Q: Here is the target, a putative quinol monooxygenase from Exiguobacterium: MDQFGVLTHYKCTVNDHEALFQVLDELKQLVLEQSECMLYTINVSDKQLDAIFTYEIWSSEAAYQNSLSHELQKFVPLAPSLPVVVVEETNTFRVHM

And here is the starting nanobody: ELQLVESGGGLVQAGGSLTVSCAASGRTLSDFAIGWSRQAPGKERELVAGIQWNGRLYYADSVKGRFTISRDNAKNTLYLQMNSLKPEDTAMYYCAASLPPLGLISSSSANTYWGQGTQVTVSG

Structure prediction before any mutation:
Amino acid sequence: MDQFGVLTHYKCTVNDHEALFQVLDELKQLVLEQSECMLYTINVSDKQLDAIFTYEIWSSEAAYQNSLSHELQKFVPLAPSLPVVVVEETNTFRVHM
Amino acid sequence: ELQLVESGGGLVQAGGSLTVSCAASGRTLSDFAIGWSRQAPGKERELVAGIQWNGRLYYADSVKGRFTISRDNAKNTLYLQMNSLKPEDTAMYYCAASLPPLGLISSSSANTYWGQGTQVTVSG
Repeated sequence: MDQFGVLTHYKCTVNDHEALFQVLDELKQLVLEQSECMLYTINVSDKQLDAIFTYEIWSSEAAYQNSLSHELQKFVPLAPSLPVVVVEETNTFRVHM
Repeated sequence: ELQLVESGGGLVQAGGSLTVSCAASGRTLSDFAIGWSRQAPGKERELVAGIQWNGRLYYADSVKGRFTISRDNAKNTLYLQMNSLKPEDTAMYYCAASLPPLGLISSSSANTYWGQGTQVTVSG
């Protein structure tokens, strides 16, 4: 069973970074505590000032897909605080172990 | 299964206005982050407008102040009102619905349902 990696590129103006971090921190805690997420990092680019990257490792692709289904329902209470952000790219991969 | 059907494209003179529509069936649009992308011949697809899960609106810089995105939940339909049209707005316009993390609009094709598109041509 290969672990499943996800790299997400968020395009978010610098003025909205703090608000996005707050939401991402809440998602991070949720998935690490209540699902099969094994690693969740939130990374700021030194060269692309409007770019925020998250790197995730999940026990399986199925665990990741199940989490996506539940995230929408769990983030309804957080919706007012979420800034305008575009997901530029989501790359998935098998983790080489 | 979500199905998306665009309509309302056509030929319009520069400076004119046009509204395109996207009718959804099979699923409820309010369950998705939704938006409009466009693709001109020989160019990459461009996200032009979107509605986040939280109701906040995204517009590309090239269309700000000219385009208005809206939805009618009772009709399960997404709209793009385009004013002050320019020849460079000529493109195939696609409706998109996605389930990215946080209910955000995605500019990529991954995890996105697409319609077949409606052509908008701006002359002059």

How does it sit?

A: With each chain numbered sequentially, the binder's CDR3 pairs with target V87 through the backbones of I105 and S107, while its L102 and L104 nestle among hydrophobic side chains. In CDR2, Q52, N54 and R56 hydrogen-bond to the backbone of the target's L82–V85 loop. All structures and binding outcomes here are computed predictions, not measurements.

Q: Each round builds on the incumbent, the best design so far. Does N54->F with P100->V bind better or worse?

A: Far worse, by prediction. Binder N54 normally bonds to target L82's backbone, which a phenylalanine side chain cannot do, and binder P100 rests on target V87. The variant has no reliable pose, so the cause is uncertain.

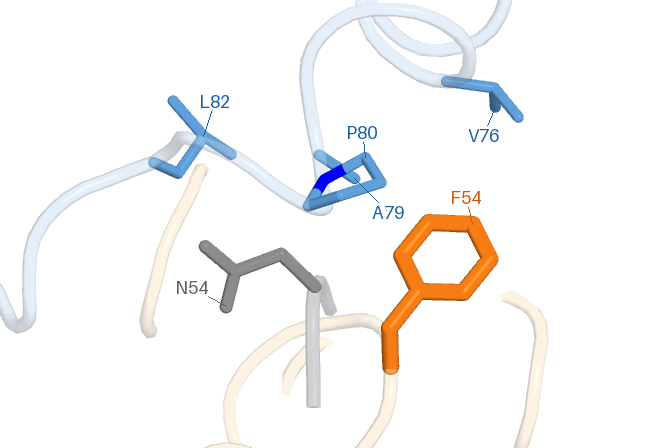
N54->F near target V76, A79, P80 and L82, with the old side chain gray, the new orange and the target blue. These views use one predicted model apiece and draw its polar contacts as dashes; only those that persist from model to model count as bonds in the text.

Q: Does S107->T make it a weaker binder?

A: No, predicted binding is about unchanged, so serine stays. Threonine, also a small alcohol, preserves the backbone pairing with target V87 and the bond to E88. Another bond to V87 disappears, while binder S108 gains one to target T90.

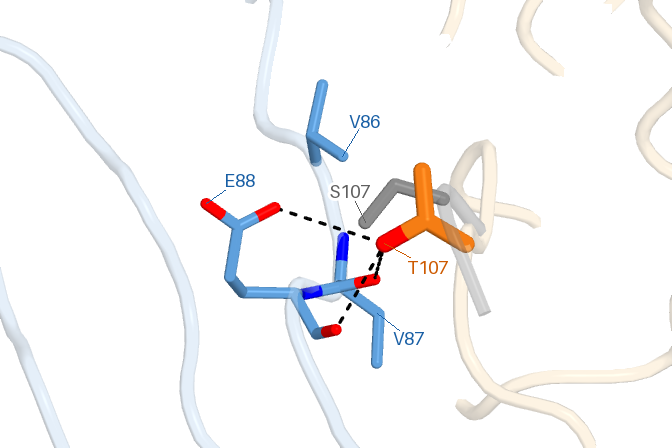
S107->T beside target V86, V87 and E88.

Q: What would you expect from I105->F with S107->L?

A: Expect weaker binding. Both backbones still pair with target V87, but leucine lacks serine's hydroxyl, and the additional bonds to target V87 and E88 vanish. That may contribute, though the phenylalanine could also be responsible.

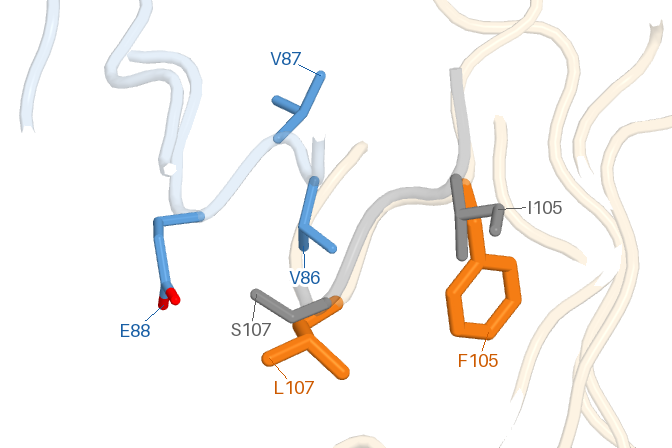
I105->F and S107->L beside target V86, V87 and E88.

Q: How do Q52->S and A110->L affect the favourability of binding?

A: It falls sharply in the prediction, leaving no dependable pose. Serine is probably too short to replace binder Q52's bonds to the backbone of target P83 and V85. Binder A110 only grazes target T90, and leucine's effect there cannot be separated out.

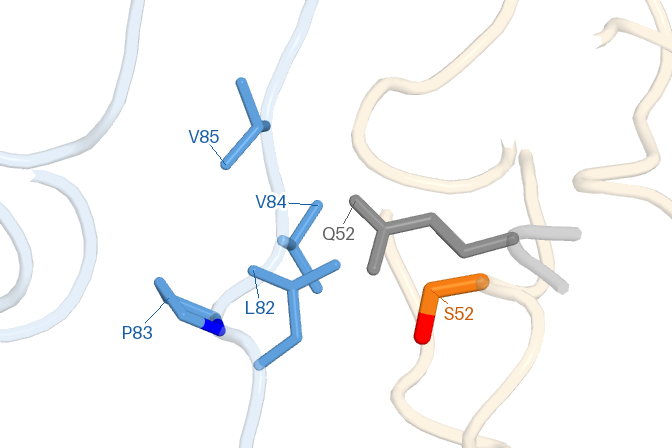
Q52->S beside target L82 through V85.

Q: Suppose I'm ordering W53->R with P100->N. Better or worse?

A: Better; predicted binding improves, making this the incumbent. Arginine lies against target V76 as tryptophan did, while asparagine loosens proline's contact with target V87. Binder P101 and N111 gain contacts with target L27 and L68 respectively, but others are lost, so the gain has no clear explanation.

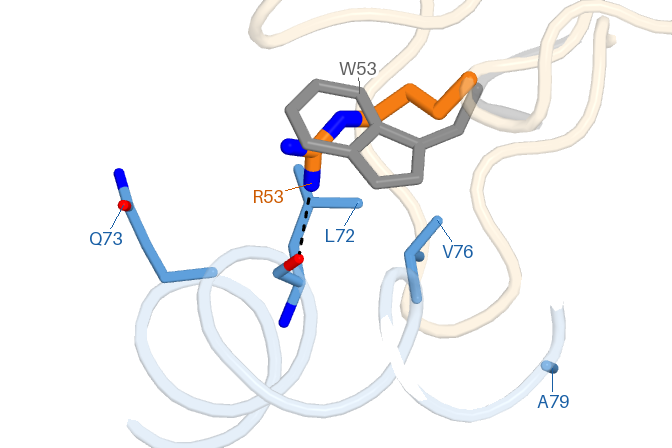
W53->R near target L72, Q73, V76 and A79.

Q: Do R53->S and Y58->R weaken binding?

A: Yes, greatly, in the model. Serine hardly reaches target V76. Arginine still meets target V84 and V86, but may suit these greasy valines less than tyrosine's ring does. Binder L104 also loses contact with target Y10 and L82.

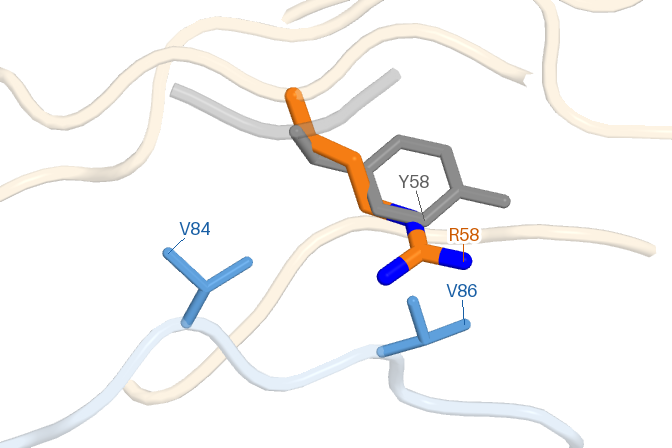
Y58->R beside target V84 and V86.

Q: What should I expect from I34->V with S107->R?

A: Expect stronger binding; both mutations carry forward. Binder R107 keeps the backbone pairing with target V87, adds packing against V86 and forms a salt bridge with E88, despite the like charge of target K11 nearby. Binder position 34 has no lasting contact either way, so the salt bridge is a plausible but unisolated cause.

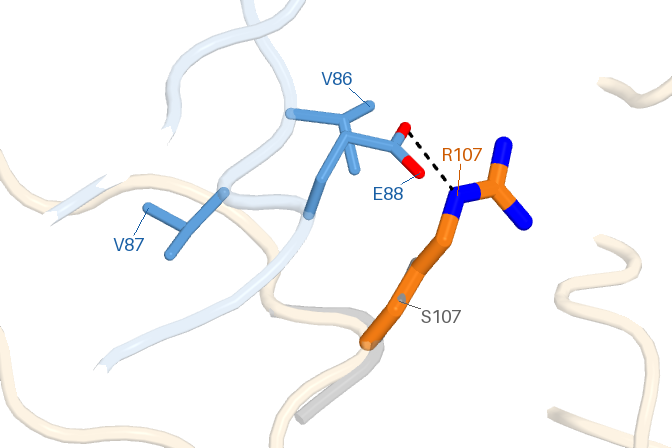
S107->R beside target V86, V87 and E88.

Q: What happens to binding favourability with N54->I and R56->S?

A: It is predicted to go down. Both original side chains bond to target L82's backbone, and binder R56 also leans on target P83 and V84. Isoleucine merely brushes L82 and serine makes no stable contact, suggesting a looser hold on this loop.

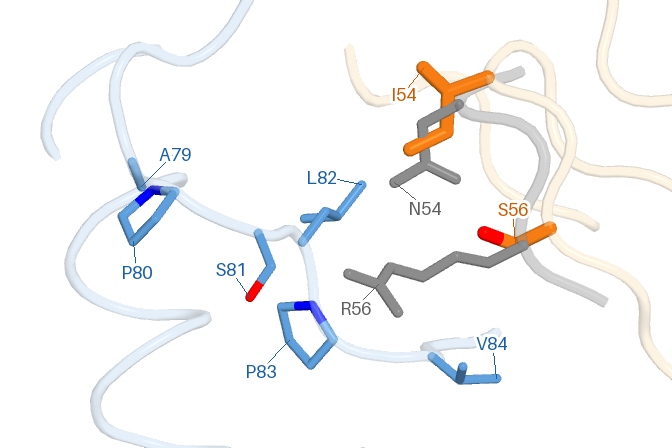
N54->I and R56->S beside target A79 through V84.

Q: Would L102->N with I105->T bind better or worse?

A: Predicted binding drops steeply, with no trustworthy pose. Binder L102 sits among target Y10, L24, L27 and F75, where polar asparagine is probably costly to bury. Binder I105 bonds to target V87 through its backbone, which threonine could in principle preserve.

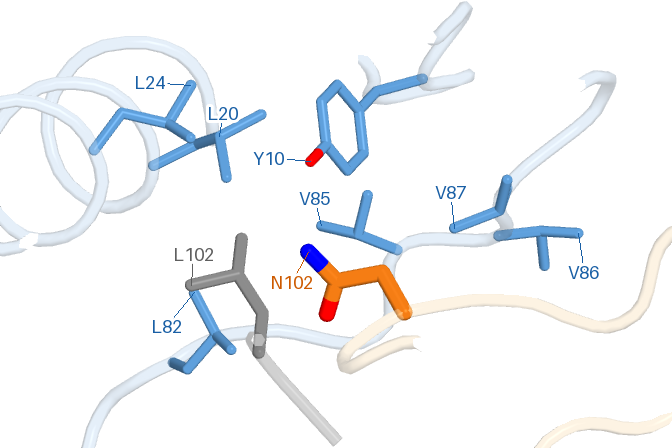
L102->N overlaid on the incumbent's pose, near target Y10, L20, L24 and L82.

Q: Does S106->F make the binder weaker?

A: Yes, much weaker by prediction. The binder's small serine tucks against target V87. The variant cannot be placed with confidence, but a bulky ring plausibly crowds the neighbouring backbone pairing.

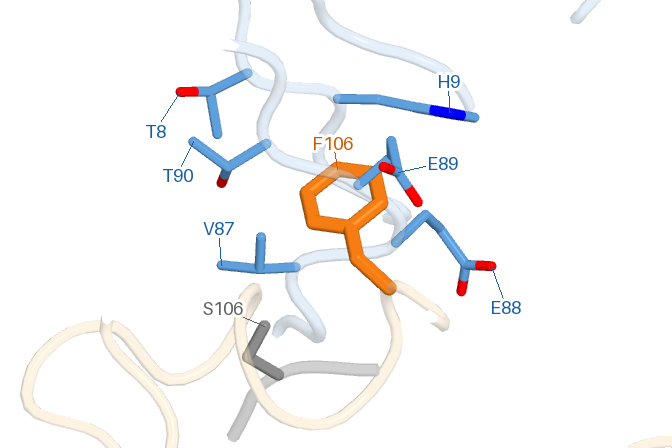
S106->F overlaid on the incumbent's pose, near target T8, H9 and V87 through T90.

Q: What would you expect of G103->M with S108->W?

A: Expect far weaker binding. Binder G103 skims target V76, while binder S108 touches target E89 and bonds to T90's backbone. Both mutations add bulk, and losing glycine may restrict the loop, but no reliable pose emerges to distinguish these possibilities.

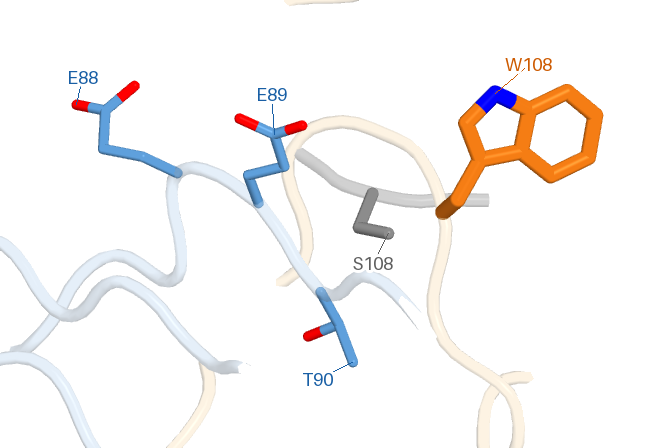
S108->W beside target E88, E89 and T90.

Q: How does D31->Y affect the thermodynamic favourability of binding?

A: It goes up in the model, and Y31 joins the incumbent. This CDR1 position only grazes target Q73 before and after, and binder R53 loses its bond to that residue's backbone. The contacts don't explain the improvement.

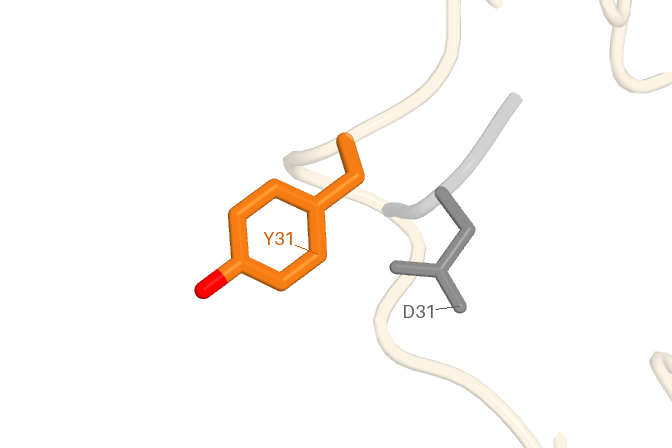
D31->Y, with no target residue close enough to draw.

Q: Is binding better or worse with L99->H and L102->Y?

A: Far worse, as modelled. Histidine trades packing against target L68 for a bond to its backbone. Tyrosine retains leucine's hydrophobic neighbours and bonds to target Y40, while binder L104 loses target L82. The new hydrogen bonds may not repay a poorer hydrophobic fit.

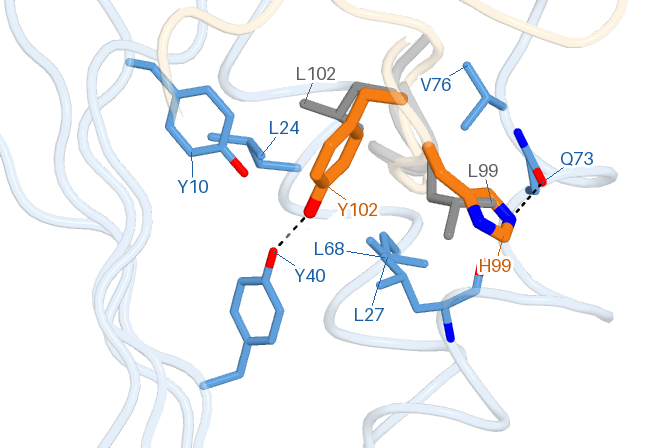
L99->H and L102->Y among target Y10, L24, L27, Y40 and L68.

Q: Do R53->K and P101->E weaken it?

A: Yes, predicted binding is far weaker, with no settled pose. Binder R53 bonds to target F75's backbone, and binder P101 fits against target L27, L68 and L72. Lysine keeps the positive charge, so glutamate among leucines is the likelier problem.

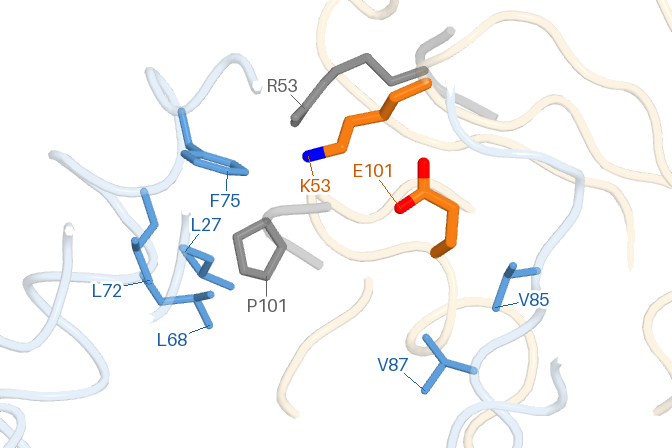
R53->K and P101->E overlaid on the incumbent's pose, near target L27, L68, L72 and F75.

Q: What is the expectation for Q52->I with I105->L?

A: Expect much weaker binding, again without a credible pose. Isoleucine cannot reproduce glutamine's bonds to target P83 and V85. Leucine could keep the backbone bond to target V87, though every round changing binder I105 also loses, so neither mutation is cleared.

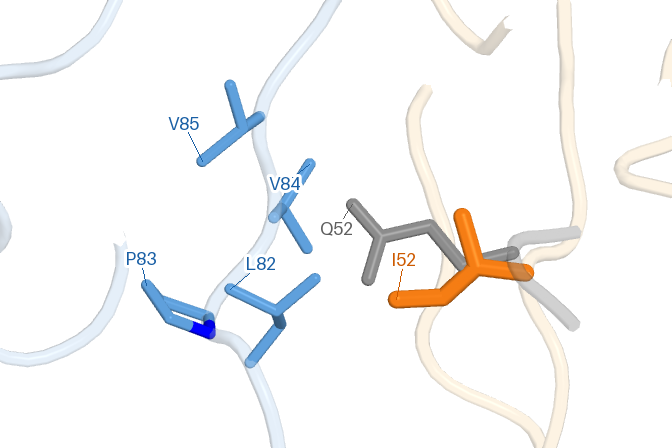
Q52->I overlaid on the incumbent's pose, beside target L82 through V85.

Q: How does binding favourability respond to L102->W with L104->F?

A: The computed favourability falls a long way. Tryptophan keeps leucine's contacts with target Y10, V23, L24 and L27, while phenylalanine exchanges target L82 for L20. Binder N54's bond moves from target L82 to A79, suggesting that the larger rings disturb the fit.

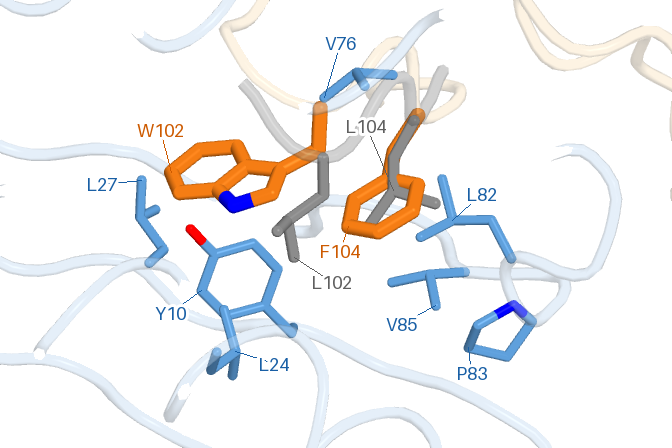
L102->W and L104->F among target Y10, L24, L27, L82 and V85.

Q: Which design is best overall?

A: The one carrying D31->Y, I34->V, W53->R, P100->N and S107->R, predicted to bind far better than the start, with a confidently modelled interface: ELQLVESGGGLVQAGGSLTVSCAASGRTLSYFAVGWSRQAPGKERELVAGIQRNGRLYYADSVKGRFTISRDNAKNTLYLQMNSLKPEDTAMYYCAASLNPLGLISRSSANTYWGQGTQVTVSG

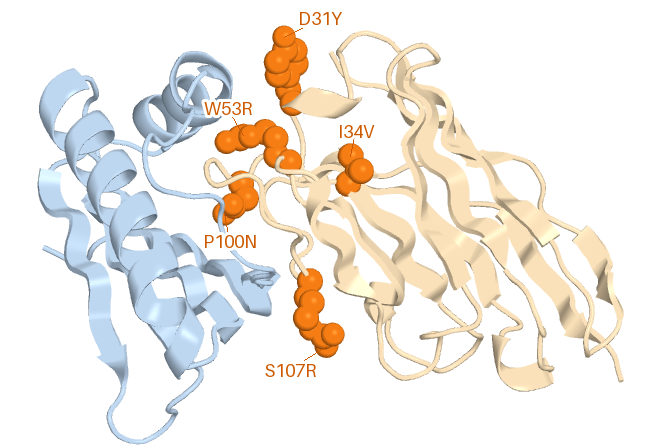
The final complex, with the target pale blue, the binder pale orange and the changed side chains as orange spheres.

Q: What does this target want from a binder?

A: The predictions favour moderately sized, nonpolar side chains at binder L99, P101, L102 and L104, against the target's hydrophobic surface. Binder positions 105 and 107 pair with target V87's backbone, and the best design has arginine at 107 reaching target E88, flanked by small serines. In CDR2, they favour the hydrogen-bond donors Q52, N54 and R56 along the target's loop backbone, with binder Y58 covering target V84 and V86.

They disfavour a bulky ring at binder position 106. Less certainly, because those mutations come in pairs, they also argue against removing the CDR2 donors or putting charge, polarity or large aromatics into CDR3's hydrophobic cluster.